# Designing a minibinder against ribosomal protein bS6

The target is small ribosomal subunit protein bS6 from Verrucomicrobiota.

Target sequence: MKHYESTFILDIQGKEDGVDAAIADIKSTIEALGGKVSGTQRMDRRKFERQAGKLDHGYYLGVSFQLAPTKLGELKAKFQFDERVYRQYHLAKESKPAPTAA

Starting binder: SEENRSTLRSLIAMLREIIREAEESGEDNEDIISDAESLIRVIFQFVRENGEDEGFEEELDNYEDAEVSYNTDDPYERLEYVREVLERLESQ

Predicted starting complex, target first:
Amino acid sequence: MKHYESTFILDIQGKEDGVDAAIADIKSTIEALGGKVSGTQRMDRRKFERQAGKLDHGYYLGVSFQLAPTKLGELKAKFQFDERVYRQYHLAKESKPAPTAA
Amino acid sequence: SEENRSTLRSLIAMLREIIREAEESGEDNEDIISDAESLIRVIFQFVRENGEDEGFEEELDNYEDAEVSYNTDDPYERLEYVREVLERLESQ
Repeated sequence: MKHYESTFILDIQGKEDGVDAAIADIKSTIEALGGKVSGTQRMDRRKFERQAGKLDHGYYLGVSFQLAPTKLGELKAKFQFDERVYRQYHLAKESKPAPTAA
Repeated sequence: SEENRSTLRSLIAMLREIIREAEESGEDNEDIISDAESLIRVIFQFVRENGEDEGFEEELDNYEDAEVSYNTDDPYERLEYVREVLERLESQ
């Protein structure tokens, strides 16, 4: 198992119900692959007075989880063609040694 | 908080990857540069809203006032700017 910090940028097109469904699907997919979600961080839809790209309209979701590295490709593939997911980026944390009493 | 710092680190890593894509794409990278500029705004808004601005106060003031997007049409200047922002974010 490795620790991952991933960012998903969701293209919700004004449908906030779609955000909750996508979050639930991401968490369920991680768990179905044998992983464990340890946290999520939502950033609401951003609107800026001057818009430069599609990411100004996106809903940003950070997900902290554990997953076997061999399963990360399956997670990525699940959402690669999902129209709700504009970008996904998966960052492996360099693990500290296993938790100790120190 | 550690969740906020973890999210911030993930956003910075995503910015690095988008900038790498822009550098590798060559001439037709304006959409990718725009994505990087937008993510910079999201990062600074996240930092300010979540109290993670310790060590970033000067950068926040500079970028909030100057708008994150450059107002130039030159993709090379825009790419260099977002690269400088990334380097400052990573050095903090």

All structures here are computed, and every verdict on binding is a prediction drawn from a modeled interface, not a measurement.

## Along the binder's second helix

The first mutant, N50Q, ranks about level with its parent, the starting design. Neither amide keeps a steady contact with the target from this spot on helix 2, so the extra methylene has little to act on. Elsewhere, binder T7, A13 and M14 lose contact with target Q41, L91 and R87, respectively, at no apparent cost. The parent stays.

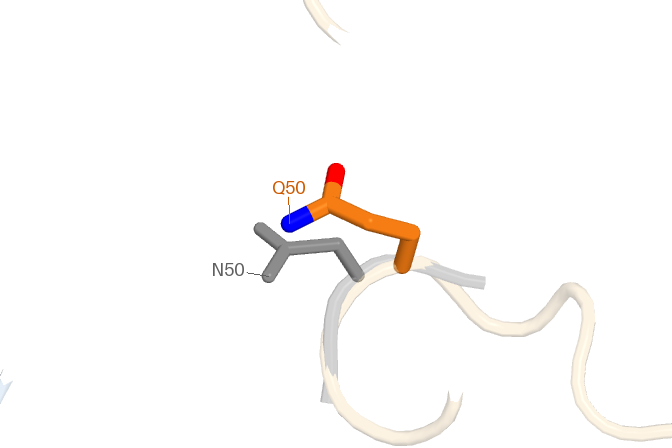
N50Q, with the old side chain in gray and the new one in orange; target residues, blue in the close-ups, are too distant to appear here. Dashes in these pictures mark polar contacts in a single prediction; the text follows the consensus of the predictions, so the two can differ.

Q45E also leaves the ranking essentially unchanged. The binder's glutamine only grazes target F48, and the glutamate only grazes target R46. An acid beside an arginine looks promising, but no salt bridge forms. Binder A13 and M14 again lose their contacts with target L91 and R87, and the edit is not kept.

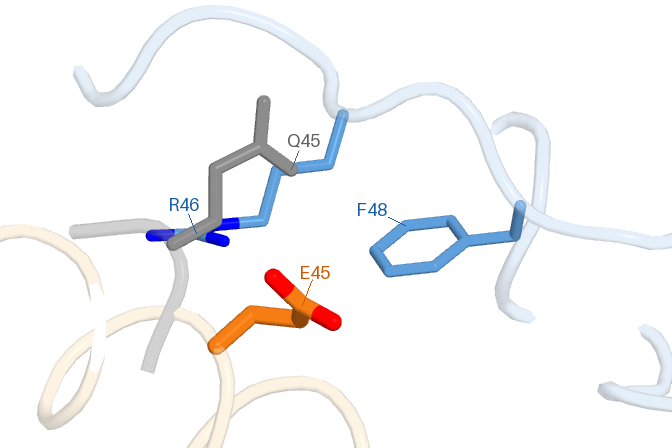
Q45E, shown with target R46 and F48.

With S38G, the design scores on a par with the parent. The serine brushes target L55, the glycine brushes target Y60, and binder Q45 settles against target F48. The serine hydroxyl seems dispensable, but removing the side chain brings no gain, so S38 remains.

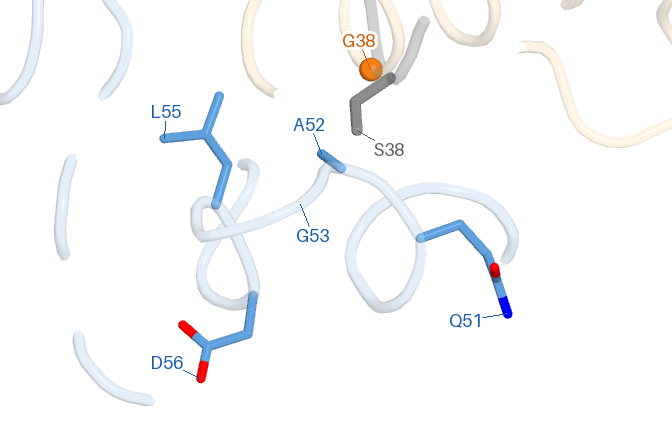
S38G beside target Q51, A52, G53, L55 and D56.

D35N is expected to hurt binding. In the parent, binder D35 lies against target L55, hydrogen-bonds to Y86 and forms a salt bridge with R87. Asparagine has nearly the same shape but no charge, and the mutant cannot be placed reliably on the target. This suggests that the negative charge beside target R87 matters, and the aspartate is retained.

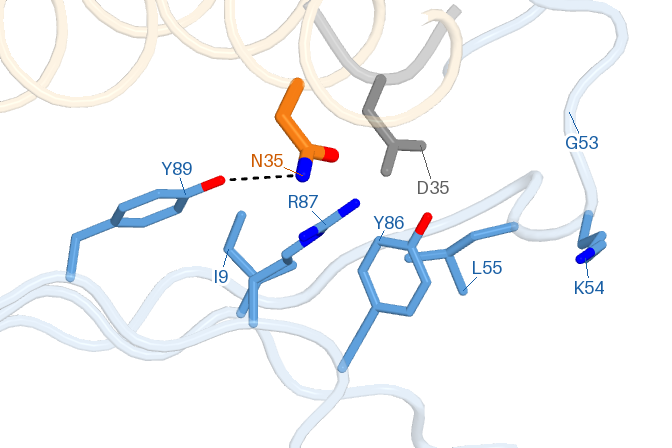
D35N, with target residues including L55, Y86 and R87.

R41E scores above the parent. Both the arginine and the glutamate rest against target F48, and the binder shifts its position, so the contacts alone do not explain the gain. One plausible reason is electrostatic: this target loop carries R45, R46 and R50, which should welcome an acid more than another arginine. The R41E mutant becomes the parent.

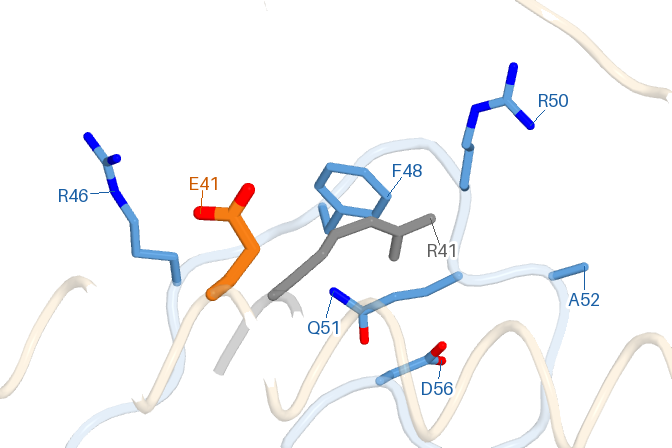
R41E near target R46, F48, R50, Q51 and A52.

One turn along the helix, V42E ranks worse than this new parent. The valine nestles against target R45 and Y60. The glutamate touches target M43, R46 and Y60 and makes a salt bridge with R46, as does the binder's own E49. The new ion pairs probably fail to repay the cost of pushing a charge against methionine and tyrosine, where a small hydrophobic side chain sits comfortably. V42 stays.

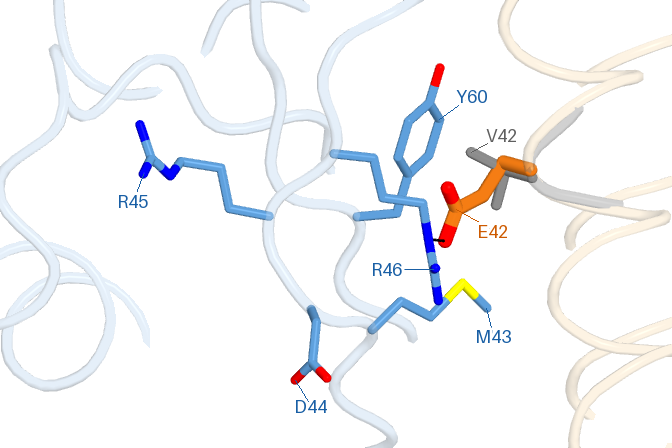
V42E among target M43, D44, R45, R46 and Y60.

D35Q scores far below the parent. The binder's aspartate touches and hydrogen-bonds to target Y86 while pairing with R87, whereas the glutamine mutant has no dependable binding mode. Like asparagine, glutamine can hydrogen-bond but carries no charge, and its added length may fit the site even less well. The edit is dropped.

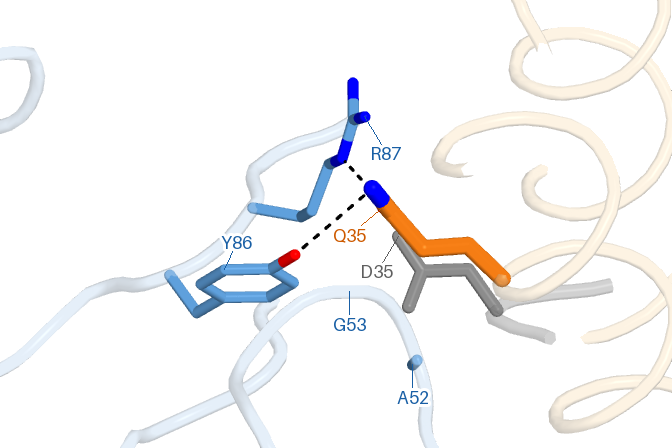
D35Q, shown with target A52, G53, Y86 and R87.

## The first helix and the target's strands

E21P is expected to hurt badly. Binder E21, on helix 1, makes its own salt bridge with target R87, and with proline there the prediction settles on no clear complex. Proline removes the charge and also lacks the backbone NH that a helix needs for hydrogen bonding. Either defect could be responsible, and the parent is unchanged.

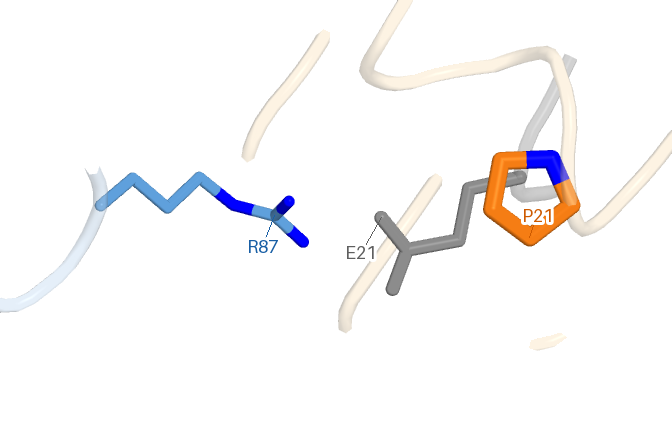
E21P laid onto the parent's pose, next to target R87.

M14I ranks below the parent. Binder M14 spreads across target T7, I9, R87 and Y89, all on strands, while the isoleucine mutant's placement is uncertain. Both side chains are hydrophobic, so shape is the likely difference: isoleucine branches right beside the backbone and has less reach. The edit is set aside.

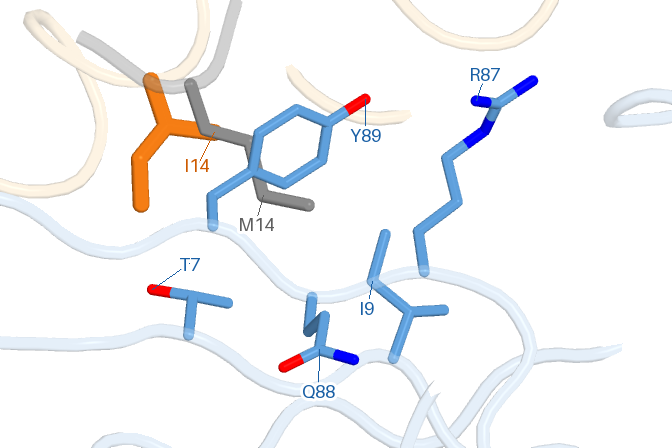
M14I facing target T7, I9, R87, Q88 and Y89.

The double mutant I18A/E21I ranks far worse than the parent. Binder I18 normally leans on target R87 while E21 pairs with its charge. The edits shrink the first side chain and neutralize the second, and no trustworthy pose emerges. Weaker support around target R87 is a reasonable explanation, though the loss cannot be divided between the edits. Neither is kept.

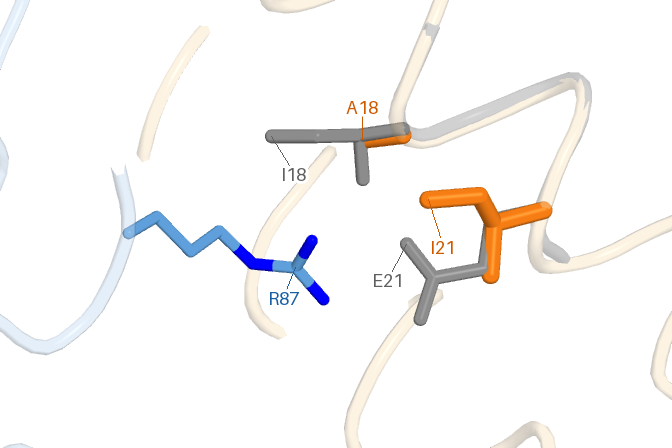
I18A/E21I laid onto the parent's pose, with target R87.

## The hydrophobic center

L39F is predicted to hurt. The leucine on helix 2 sits against target Y60, and the phenylalanine reaches both Y60 and target T7, but the binder moves. Helix 1 gains contacts, including a hydrogen bond from binder S10 to target K93 and packing of I18 against target Y89. It also loses some: binder S6 gives up its hydrogen bond to target E5, and binder T7 and A13 leave target Q41 and Y89. The ring may be too bulky to fit without disturbing the other helix, and L39 remains.

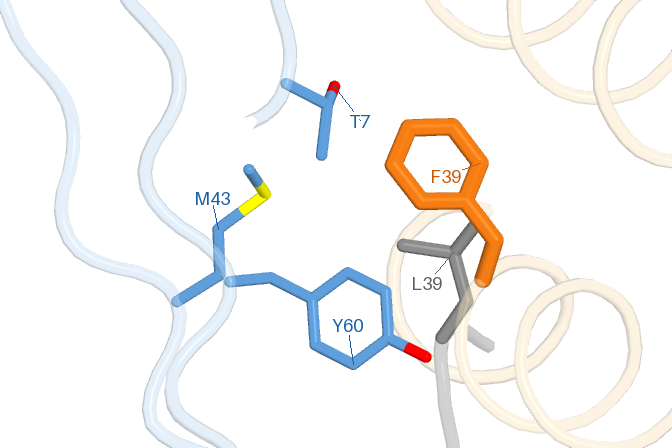
L39F with target T7, M43 and Y60.

M14F is predicted to help. Phenylalanine touches the same target residues as methionine: T7, I9, R87 and Y89. With the partners unchanged, the gain presumably comes from fit. A flat, rigid ring can cover this patch broadly, gives up less flexibility on binding than methionine, and offers more reach than isoleucine. M14F joins R41E in the parent.

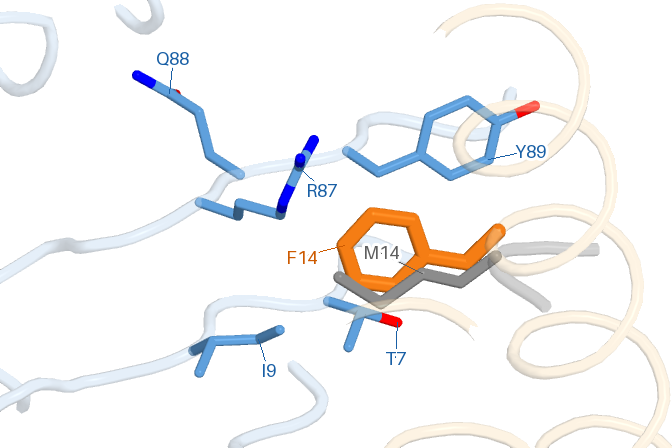
M14F against target T7, I9, R87, Q88 and Y89.

F14L/D35L scores far below the updated parent. Binder L14 keeps target T7 and Y89 but loses I9 and R87. Binder L35 touches target I9 and A52, giving up the aspartate's hydrogen bond to Y86 and salt bridge with R87. As the pose shifts, binder I18 moves from target R87 to Y89, E21 hydrogen-bonds to that tyrosine, and E41 approaches the like-charged target E49. Binder S6 and A13 also lose target E5 and L91. The retreat from R87 may be the main cost, but either edit could drive it, and both are discarded.

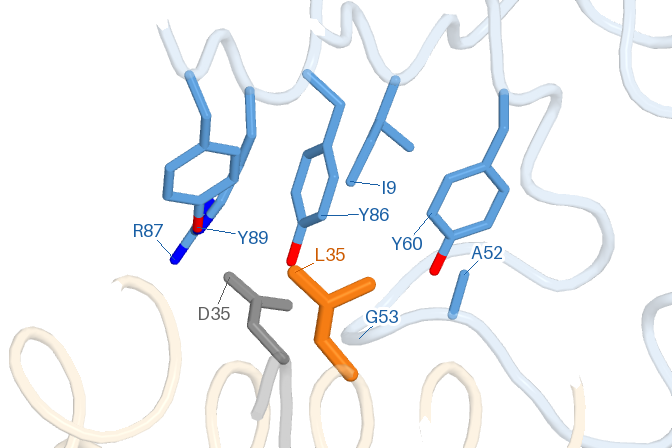
The D35L edit of F14L/D35L, with target residues including I9, A52, Y86 and R87.

## The polar edges of the interface

E17D/E21M is expected to hurt considerably. In the parent, binder E17 lies against target Y89 and E21 pairs with target R87. The mutant docks in a different way, with M21 against target Y89, H90 and L91, and D17 unfavorably close to the acidic target E5. Losing the salt bridge may free the helix to relocate, although this pair of edits cannot establish that. The parent stands.

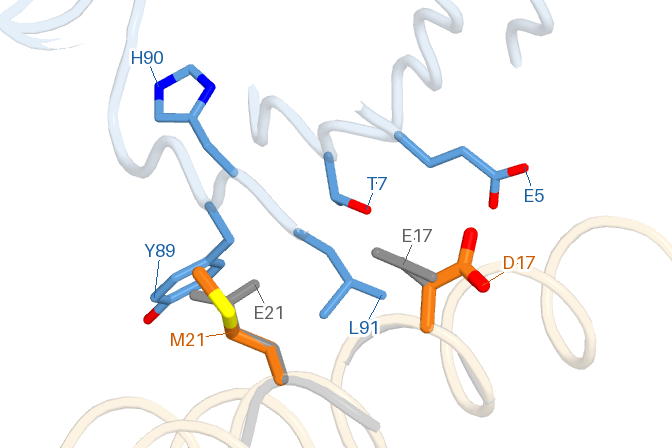
E17D/E21M, with the old binder laid onto the new pose and target E5, T7, Y89, H90 and L91 drawn.

E17D/S38A ranks better than the parent. This time binder D17 keeps the glutamate's contact with target Y89, so aspartate is evidently tolerable here when E21 is present. On helix 2, a serine that only skims target Y60 gives way to an alanine that fits against target A52. Alanine offers a small nonpolar contact and favors a helix, which glycine does not. That could explain the gain, but neither edit is tested alone, and both pass into the parent.

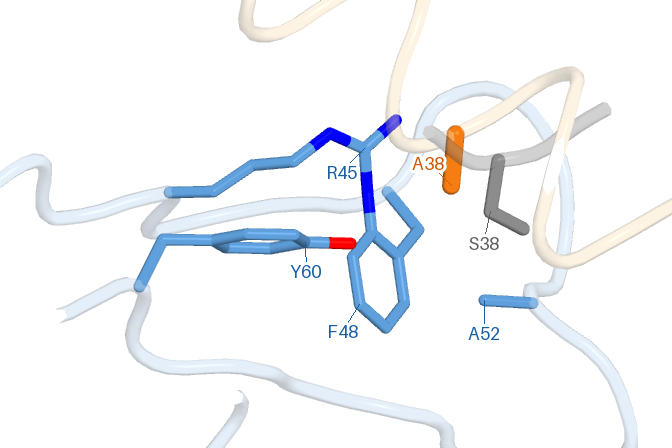
The S38A edit of E17D/S38A, with target R45, F48, A52 and Y60.

S6R/D35I ranks far below that parent. Binder S6 hydrogen-bonds to target E5 and K93. Binder D35 now hydrogen-bonds to the backbone of target G53 as well as to Y86, rests against Y86 and R87, and keeps its salt bridge with R87. With both replaced, the complex cannot be modeled with confidence. Isoleucine can make none of the aspartate's polar interactions, which fits the earlier losses at 35, but S6R may contribute too. Neither edit is carried forward.

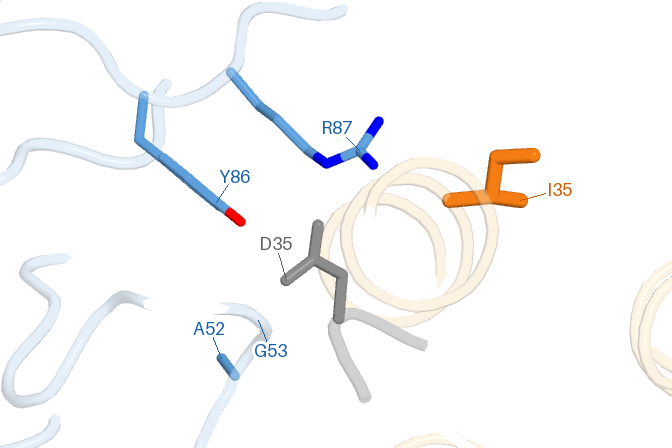
The D35I edit of S6R/D35I laid onto the parent's pose, with target A52, G53, Y86 and R87.

S6R/S10V scores below the parent. Both binder serines hydrogen-bond to target E5, and S6 also bonds to target K93. The arginine makes only glancing contact with K93 and no salt bridge with E5, while the valine lies against target E5 and L91. Binder Q45 gains contact with target R46. The lost hydrogen bonds probably outweigh the added packing, though the share of each edit is unknown. The serines stay.

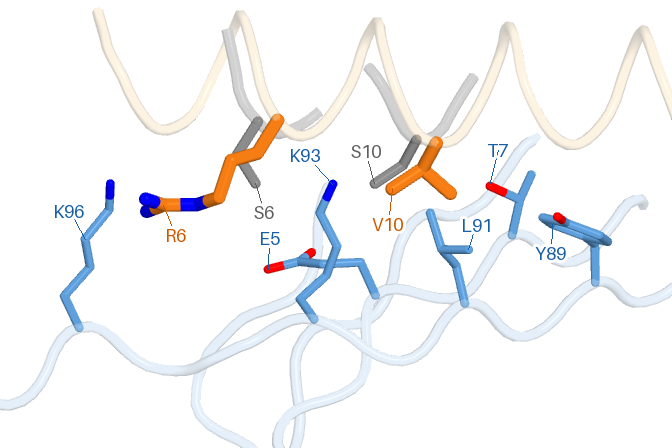
S6R/S10V, with target residues including E5, L91 and K93.

D17E/E41R, which restores the starting residues at both positions, is expected to hurt. Either acid at binder position 17 contacts target Y89. Binder E41 forms a salt bridge with target R45 despite lying near target E49, whereas R41 merely brushes R45. The lost charge pairing is the likelier cause, in agreement with the gain from R41E alone, although D17E may play a part. The parent is retained.

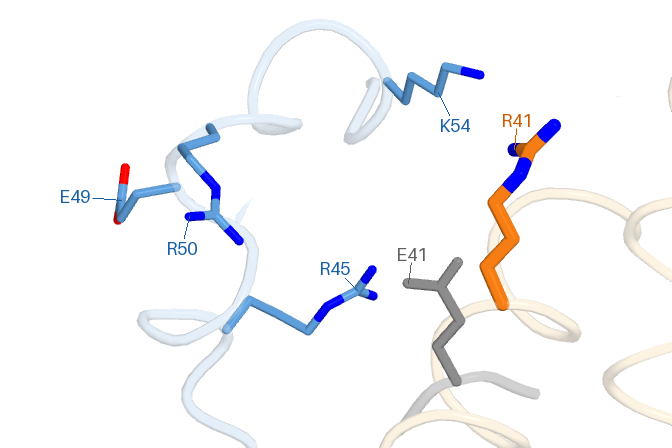
The E41R edit of D17E/E41R, with target R45, E49, R50 and K54.

## The whole interface

The best design is M14F/E17D/S38A/R41E. It ranks far better than the starting binder, and its interface is predicted with confidence.

Final binder: SEENRSTLRSLIAFLRDIIREAEESGEDNEDIISDAEALIEVIFQFVRENGEDEGFEEELDNYEDAEVSYNTDDPYERLEYVREVLERLESQ

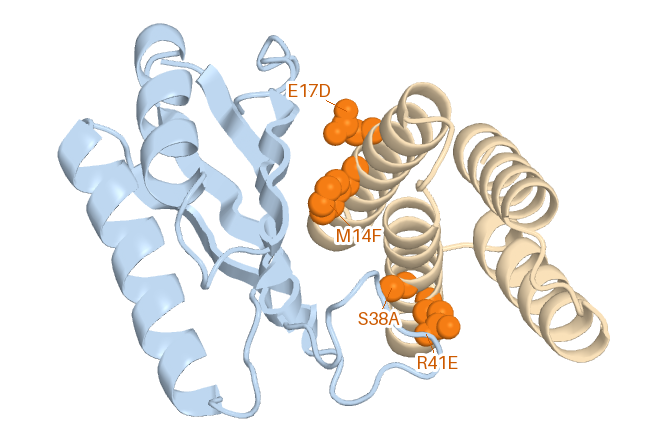
The final complex, with the target in pale blue, the binder in pale orange and the side chains that differ from the start as orange spheres.

## What bS6 wants from a binder

The predictions favor a binder that surrounds target R87. A short acid at binder position 35 pairs with it and hydrogen-bonds to target Y86 and the G53 backbone; even the closely related amides are poor substitutes. Binder E21 and I18 add charge pairing and packing, although the evidence for them comes from a proline edit and double mutants.

Next to this, the patch of target T7, I9, R87 and Y89 favors a broad hydrophobic side chain at binder position 14, with phenylalanine ahead of methionine and isoleucine behind both. Near target Y60, the models prefer modest aliphatic residues, the binder's L39 and V42.

At the edges, they favor an acid at binder position 41, facing target R45, and hydrogen-bonding serines at 6 and 10, facing target E5. A38 beside target A52 and D17 beside target Y89 are favored as a pair. Binder positions 45 and 50 appear indifferent to the conservative edits tried.

The changes to avoid, by these predictions, are removing the acids around target R87, putting proline into helix 1 at 21, crowding position 39 with a ring, and placing a charge at 42, even one that gains a salt bridge.